Edits to a minibinder against a Tail Collar domain protein

The target is a Tail Collar domain protein from Pseudomonadota.

Target sequence: MDPILGMIALFSFPFQMEGWAPCDGRLLPIMQYQALYSLMGTTYGGDGQSTFGIPKMAAPAQGMSYQIALNGVYPQRA

Starting binder sequence: QDEDPAPAFDENGNPILYLLEKDEDGKPEIRAYRASEYPGQRDYIIEFLIEQIEENIAYLEEMIEELEAEGEDTSFLERQLRNFRRALRALQQ

In silico complex, binder last:
Amino acid sequence: MDPILGMIALFSFPFQMEGWAPCDGRLLPIMQYQALYSLMGTTYGGDGQSTFGIPKMAAPAQGMSYQIALNGVYPQRA
Amino acid sequence: QDEDPAPAFDENGNPILYLLEKDEDGKPEIRAYRASEYPGQRDYIIEFLIEQIEENIAYLEEMIEELEAEGEDTSFLERQLRNFRRALRALQQ
Repeated sequence: MDPILGMIALFSFPFQMEGWAPCDGRLLPIMQYQALYSLMGTTYGGDGQSTFGIPKMAAPAQGMSYQIALNGVYPQRA
Repeated sequence: QDEDPAPAFDENGNPILYLLEKDEDGKPEIRAYRASEYPGQRDYIIEFLIEQIEENIAYLEEMIEELEAEGEDTSFLERQLRNFRRALRALQQ
């Protein structure tokens, strides 16, 4: 099933899952991830013209990673 | 302190869901929920988490088999596997 766009899930491995990005504070291109940018803005960095940043979240154990969904079903706020 | 890991499971073993939401001022922030606490898309979220946790379990089981074949200690990965299995059972109740 598709994730919720912008949800953060714990993965039991350190490598990047397809459709996700590790929450290590990296910058992402806005043109490729416009839907995520619409939720995120530049709250976690980036210049807001070509790039935006994602959160930095430490995993609870070595060999794991929190990753953010780059695509998916739009979140519905109750 | 500022690098303390975000908890993946609560005190009862339930998985913690992190969602990007906007605060009262429209500013994005990450909020933590138990799946039962999120007011929207609850059944969808629970079904997704079950599948995602099953993927984590399968990966850990493969890694444990590889370490066993190499004669290496598996206790660290087995602890993580128990945490994910506990979370899976909690979601399936």

All structures and effects on binding described here were computed, not measured.

Trial 1. The edits were p.Pro7Ala, p.Leu49Gln, p.Tyr59Phe and p.Leu60Ser. Pro7 had a backbone hydrogen bond to target Tyr66, and Leu49 had no lasting contact. In the first helix, Tyr59 lay against target Ser12, Phe13 and Phe15, with Leu60 also against Ser12. Predicted binding was weaker, so the starting design remained the parent sequence. Ala7 and Phe59 kept the old contacts, but Ser60 only grazed Ser12. Lost packing there may have contributed, though no edit was tested alone.

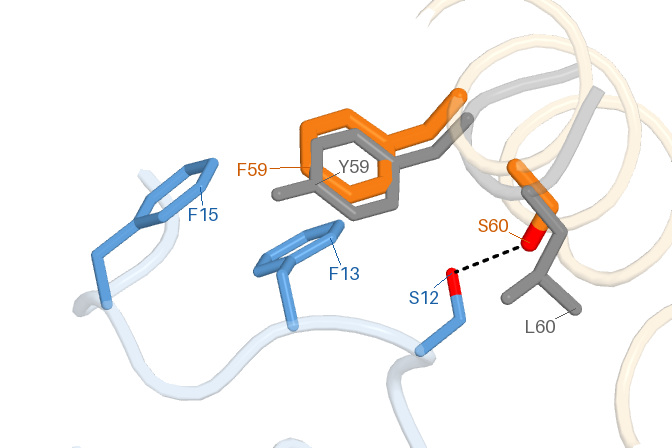
Edits p.Tyr59Phe and p.Leu60Ser, with old side chains gray, new ones orange, and target Ser12, Phe13 and Phe15 blue. Here and below, any dashes link polar atoms that lie close in one sampled model; the text follows the consensus of the predictions, so the two can differ.

Trial 2. This combined p.Ile30Tyr, p.Tyr44Leu, p.Phe48Val and p.Gln80Met. Strand residue Ile30 touched target Ile8, Tyr44 and Pro55. The binder's helical Tyr44 and Phe48 covered the target's N-terminus, and Gln80 met target Met64. The prediction came out about flat, and the edits were dropped. Tyr30 added a hydrogen bond to the target's Gly6 backbone, while Leu44 lost the bond to target Asp2 and Val48 no longer reached Trp20. Gains and losses may have cancelled.

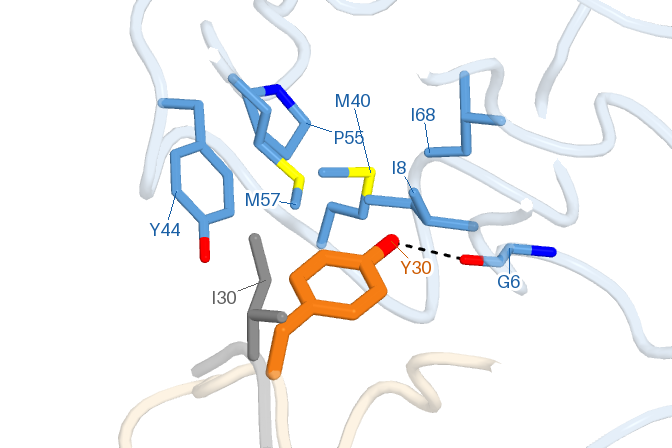
Edit p.Ile30Tyr near target Gly6, Ile8, Tyr44 and Pro55.

Trial 3. The edit p.Ala8Ile changed a residue in the binder's N-terminal loop whose backbone hydrogen-bonded to target Tyr66. The computed result was a large loss, and the parent sequence stood. Ile8 touched target Leu10 and Tyr66, but the hydrogen bond disappeared, as did binder Tyr18's contact with Tyr66. A bulky, branched side chain probably fitted poorly here and displaced its neighbours.

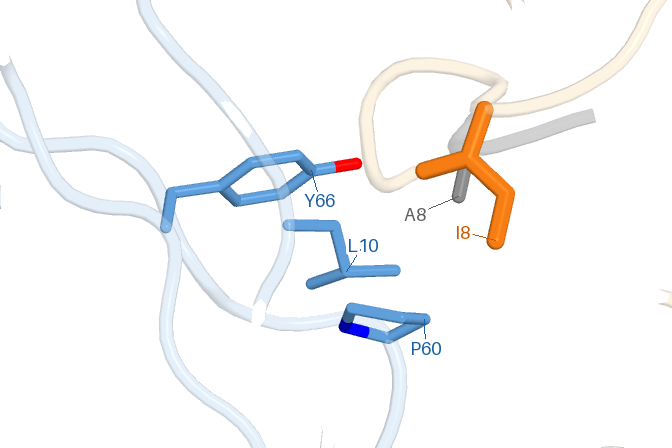
Edit p.Ala8Ile beside target Leu10, Pro60 and Tyr66.

Trial 4. The edit p.Gln52Ala shortened a first-helix residue that hydrogen-bonded to the target's Leu10 backbone and rested against Phe11. Modelled binding was much weaker, so Gln52 stayed. Ala52 made no consistent contact with the target. A methyl group has neither glutamine's reach nor its amide, which likely explains the cost.

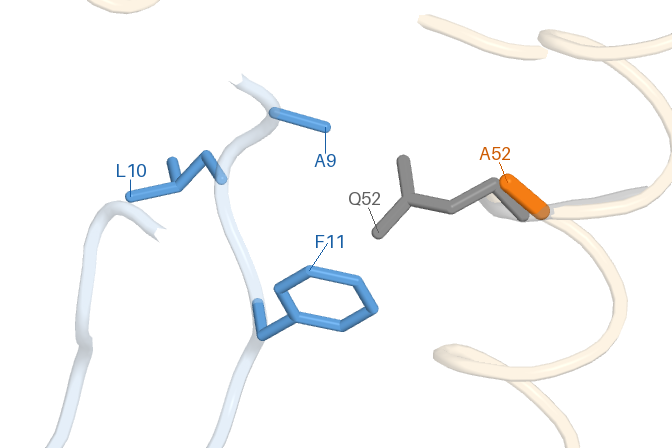
Edit p.Gln52Ala opposite target Ala9, Leu10 and Phe11.

Trial 5. The edit p.Leu20Val fell in the binder's first strand, where Leu20 touched target Leu39 and Met40. Predicted binding went up, and this became the parent sequence. Val20 kept the Met40 contact and formed a backbone-to-backbone hydrogen bond with target Gly6, while binder Ile30 reached target Met57. Valine favors strand geometry, and its smaller size may have let the strand settle closer.

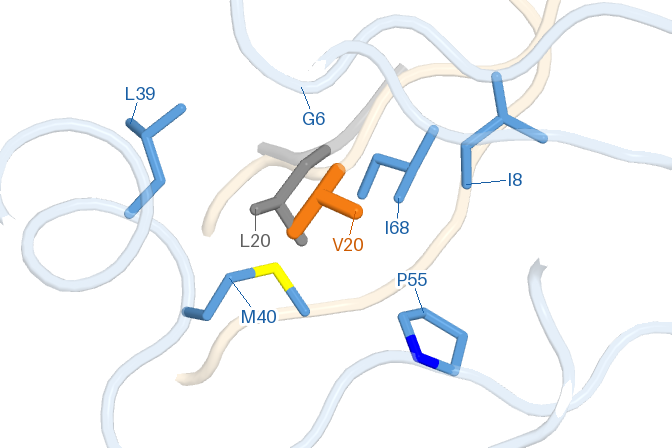
Edit p.Leu20Val among target Gly6, Ile8, Leu39 and Met40.

Trial 6. The edits were p.Glu21Arg, p.Lys22Gly, p.Leu60Ile and p.Phe84Trp. Glu21 formed a salt bridge with target Arg77, and Lys22 brushed Ser38, Leu39 and Arg77. Leu60 touched target Ser12, while Phe84, in the second helix, contacted Leu10, Ser12 and Met64. The model indicated a heavy loss, and none was kept. Arg21 put a positive charge beside Arg77. Trp84 left Met64 and hydrogen-bonded to Ser12, while binder Asn56 lost some of its bonding to that serine. Either repulsion or disruption around Ser12 could have been responsible.

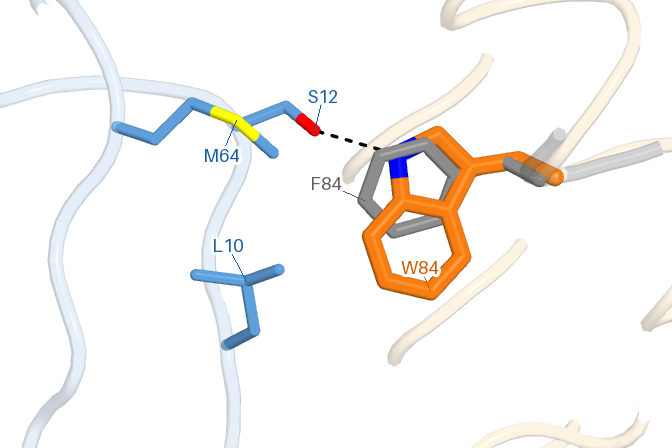
Edit p.Phe84Trp with target Leu10, Ser12 and Met64.

Trial 7. The edit p.Asn56Leu replaced a first-helix amide that hydrogen-bonded to the target's Leu10 backbone and to both the backbone and side chain of Ser12. Binding was predicted to be far weaker, so Asn56 was retained. Leu56 still touched Leu10 and Ser12 but made none of those bonds. A similarly sized hydrocarbon probably left the target's polar groups covered without partners.

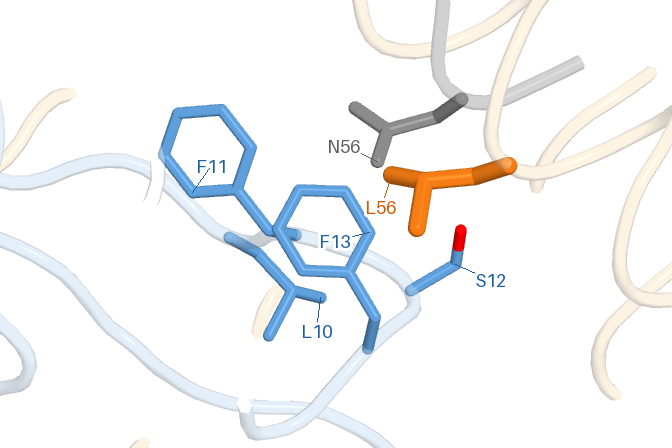
Edit p.Asn56Leu beside target Leu10, Phe11, Ser12 and Phe13.

Trial 8. The edit p.Glu3Leu altered a loop residue that only skimmed target Lys56 and Ala58. The computed effect on binding was essentially flat, leaving the parent sequence in place. Leu3 settled against target Met57, but binder Pro5 lost touch with target Pro60. The loop seemed to trade one contact for another.

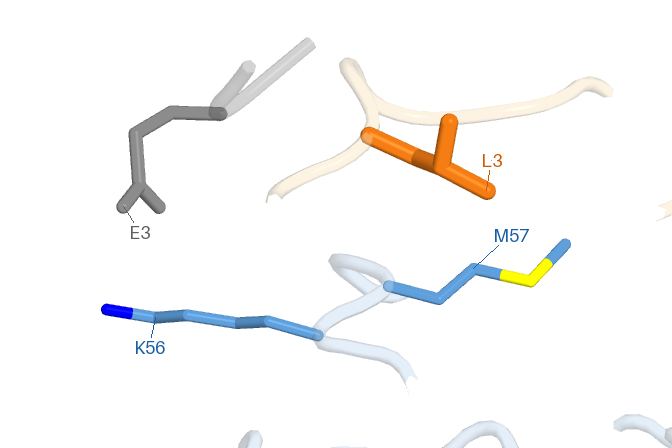
Edit p.Glu3Leu near target Lys56 and Met57, with the old binder overlaid on the new pose.

Trial 9. This combined p.Ala6Lys, p.Val20Met and p.Glu51Met. Ala6 touched target Tyr66 and bonded to it through the backbone, Val20 met Gly6 and Met40, and Glu51 hydrogen-bonded to the target's Met1 backbone. The predicted verdict was no real change, and the set was dropped. Lys6 added target Met57 and a backbone bond with Ala58. Met20 kept the Gly6 bond and extended to target Leu39 and Tyr44, while Met51 touched Met1 without bonding. The extra packing may merely have offset losses.

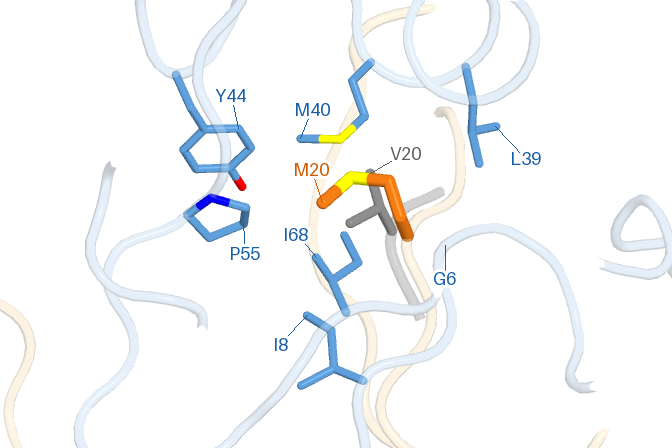
Edit p.Val20Met among target Gly6, Leu39, Met40 and Tyr44.

Trial 10. The edit p.Gln52Asn removed a methylene from the side chain that met target Leu10 and Phe11. Modelled binding was weaker, and Gln52 stayed. Asn52 preserved the hydrogen bond to the Leu10 backbone but lost Phe11. Together with the larger drop for alanine, this suggested that the amide helped but that glutamine's length mattered too.

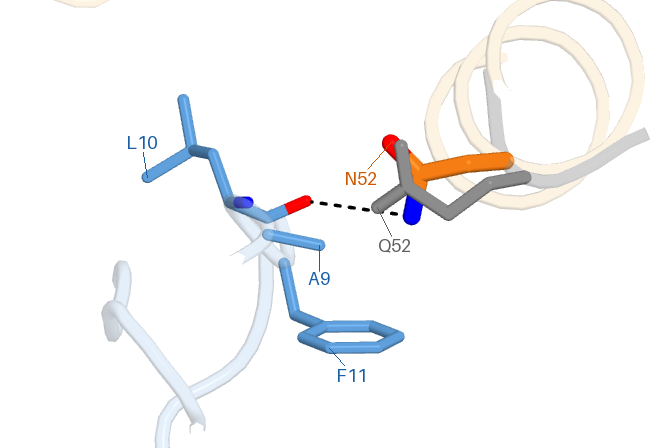
Edit p.Gln52Asn opposite target Ala9, Leu10 and Phe11.

Trial 11. The edit p.Ala6Ile enlarged the loop residue lying against target Tyr66 and bonded to it through the backbone. Predicted binding stayed roughly level, so it was not adopted. Like lysine, isoleucine kept Tyr66 and added target Met57 and a backbone bond with Ala58, while binder Pro5 lost Ala58. Such different side chains behaving alike suggested a permissive position working mainly through its backbone.

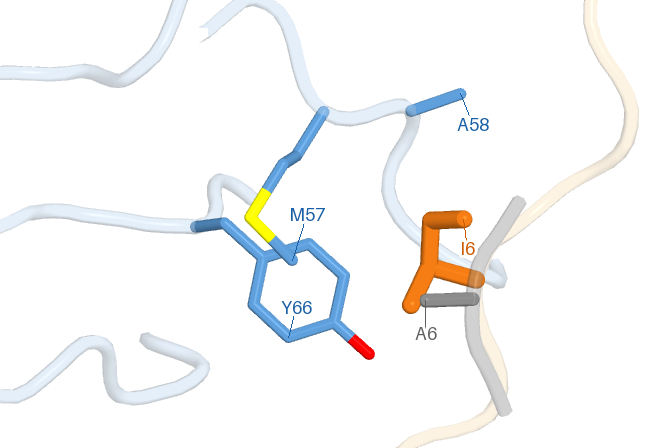
Edit p.Ala6Ile with target Met57, Ala58 and Tyr66.

Trial 12. The edits were p.Gln1Asn, p.Glu3Ile and p.Pro28Ala. Gln1 had no persistent contact, Glu3 skimmed target Lys56 and Ala58, and Pro28, in the second strand, lay against target Met40 and Thr43. The model reported a gain, and all three entered the parent sequence. Asn1 and Ile3 made no stable contacts, whereas Ala28 kept proline's partners and added a backbone hydrogen bond to Thr43. Alanine has the backbone NH that proline lacks, a plausible explanation, although this edit was never isolated.

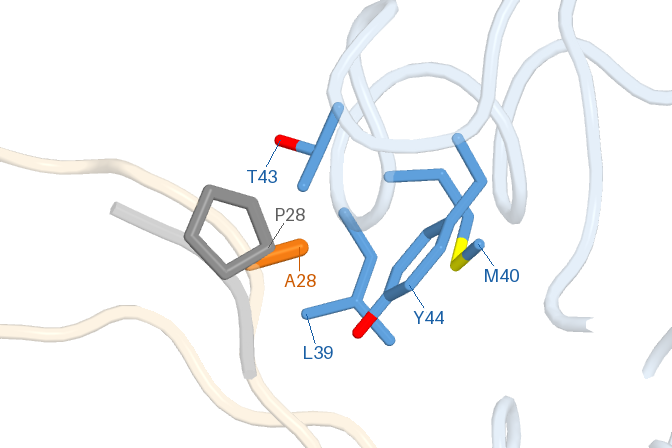
Edit p.Pro28Ala near target Leu39, Met40, Thr43 and Tyr44.

Trial 13. The edit p.Ala8Pro returned to the alanine whose backbone bonded to target Tyr66. Expected binding was about the same, and the parent sequence was unchanged. Pro8 gave up that bond but nestled against target Leu10 and Pro60, and binder Asp2 picked up target Tyr44, Pro55 and Lys56. Since proline and isoleucine both lost the bond, isoleucine's penalty in trial 3 more likely came from its shape.

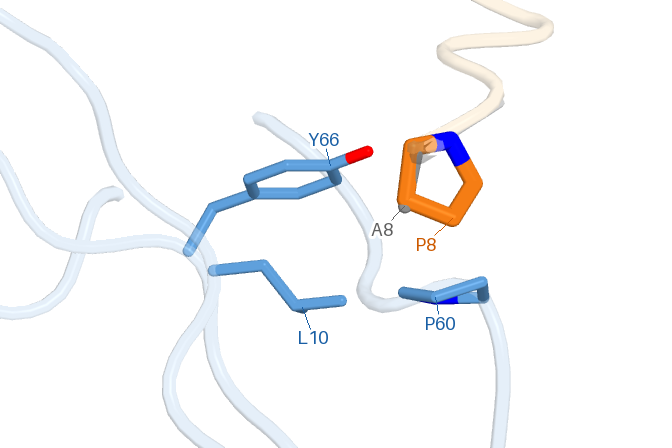
Edit p.Ala8Pro beside target Leu10, Pro60 and Tyr66.

Trial 14. This combined p.Pro5Phe, p.Val20Thr and p.Glu51Trp. Pro5 touched target Ala58, Val20 met Gly6, Leu39 and Met40, and Glu51 bonded to the Met1 backbone. Computed binding went down, and the edits were discarded. Phe5 had no regular partner, and Trp51 left Met1 and only brushed target Met17. Thr20 kept valine's contacts and added a side-chain hydrogen bond to Gly6. Placing a hydroxyl beside hydrophobic residues or losing Met1 may have hurt, but the effects could not be separated.

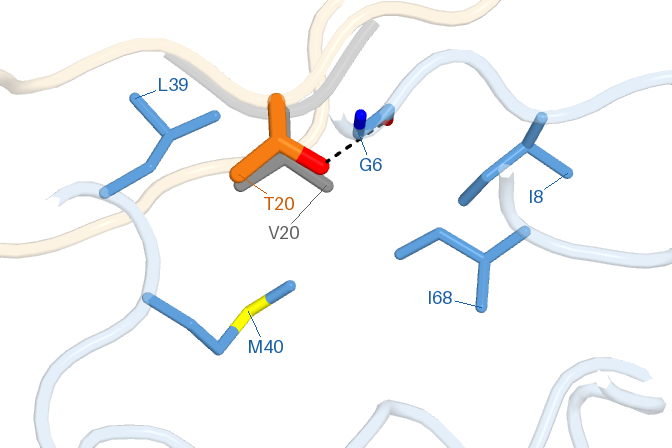
Edit p.Val20Thr among target Gly6, Ile8, Leu39 and Met40.

Trial 15. The edit p.Pro5His replaced the loop proline resting on target Ala58. The prediction showed little change, so Pro5 remained. His5 found no lasting partner, and the backbone bond with Ala58 passed from binder Ala6 to Ile3. The loop apparently could rearrange at little cost.

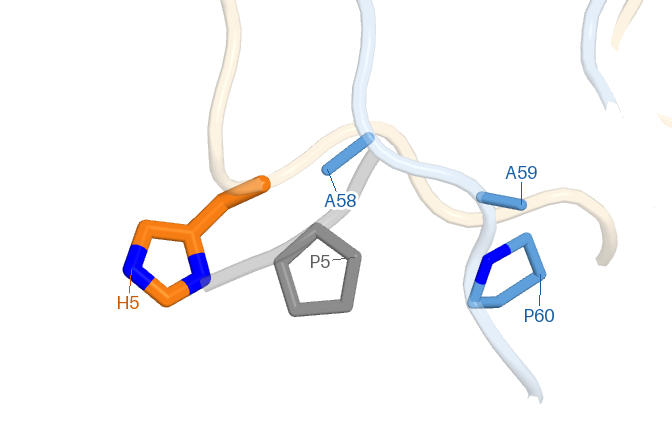
Edit p.Pro5His near target Ala58, Ala59 and Pro60.

Trial 16. The edits were p.Tyr38Phe, p.Pro39Asp, p.Asn56His and p.Gln80Asn. In the loop before the first helix, Tyr38 grazed target Pro75, Gln76 and Arg77, and Pro39 made a backbone bond with Ala78. Asn56 bonded to target Leu10 and Ser12, and Gln80 touched Met64. Predicted binding was weaker, and none was carried forward. Phe38 reached Ala78 and Asn80 kept Met64, but Asp39 lost contact, and binder Glu21's salt bridge to Arg77 disappeared. His56 retained only part of the bonding to Ser12. Disturbance at either the target's C-terminus or Ser12 could explain the drop.

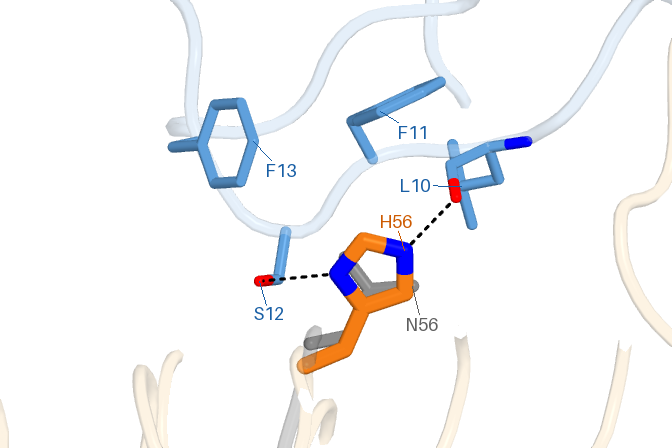
Edit p.Asn56His beside target Leu10, Phe11, Ser12 and Phe13.

Trial 17. This combined p.Ala8Pro, p.Leu17Ile, p.Glu54Arg and p.Asn56Asp. Ala8 bonded to target Tyr66, strand residue Leu17 touched Met7, Glu54 had no sustained contact, and Asn56 bonded to Leu10 and Ser12. Modelled binding went up, and all four were kept. Pro8 again met target Leu10 and Pro60, Ile17 only grazed Met7 and Ile8, and Arg54 stayed clear. Asp56 lost the Leu10 bond but preserved the Ser12 network, which suits a carboxylate accepting from a hydroxyl and a backbone NH. Binder Val20 lost its bond with Gly6. The contacts did not clearly explain the gain, and p.Ala8Pro alone had been neutral.

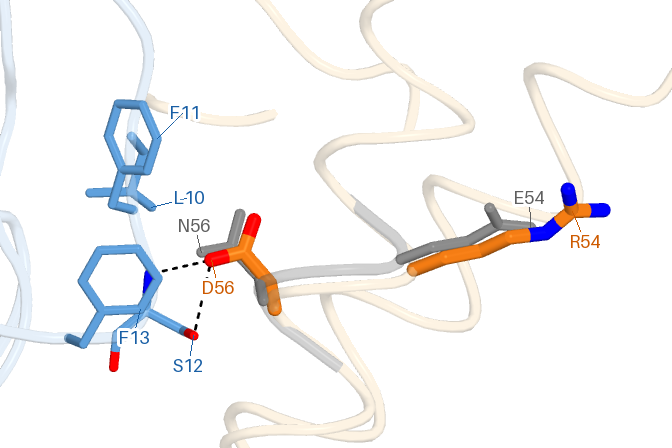
Edits p.Asn56Asp and p.Glu54Arg, with target Leu10, Phe11, Ser12 and Phe13.

The best design overall came from trial 17 and carried the edits of trials 5, 12 and 17. It was predicted to bind far better than the start, with a confidently modelled interface.

Final binder sequence: NDIDPAPPFDENGNPIIYLVEKDEDGKAEIRAYRASEYPGQRDYIIEFLIEQIREDIAYLEEMIEELEAEGEDTSFLERQLRNFRRALRALQQ

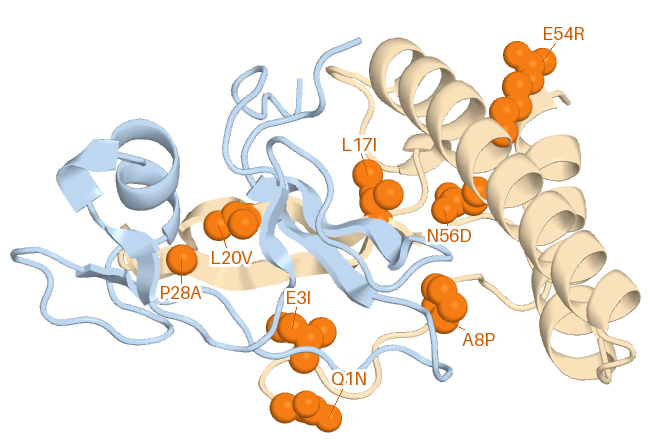
The final complex, with the target pale blue, the binder pale orange, and side chains differing from the start as orange spheres.

For this target, the predictions favor polar side chains with the right reach along target Leu10 to Ser12. Binder position 52 did best with glutamine, long enough to meet Phe11, and position 56 with asparagine or aspartate bonding to Ser12. Along the strands, they favor a compact hydrophobic valine at 20 near target Leu39 and Met40 and, less certainly, alanine at 28 beside Thr43 and glutamate at 21 facing Arg77.

The final model also kept binder Tyr18 paired with target Ile8, binder Tyr44 and Phe48 over the target's N-terminus, and Tyr59, Leu60 and Phe84 around target Ser12, though none of these was tested alone. Binder positions 3, 5 and 6 were tolerant, but position 8 favored alanine or proline. The predictions argue against isoleucine at 8, shortening residue 52, a hydrophobic residue at 56 and, on evidence from a combined trial, a positive charge facing target Arg77.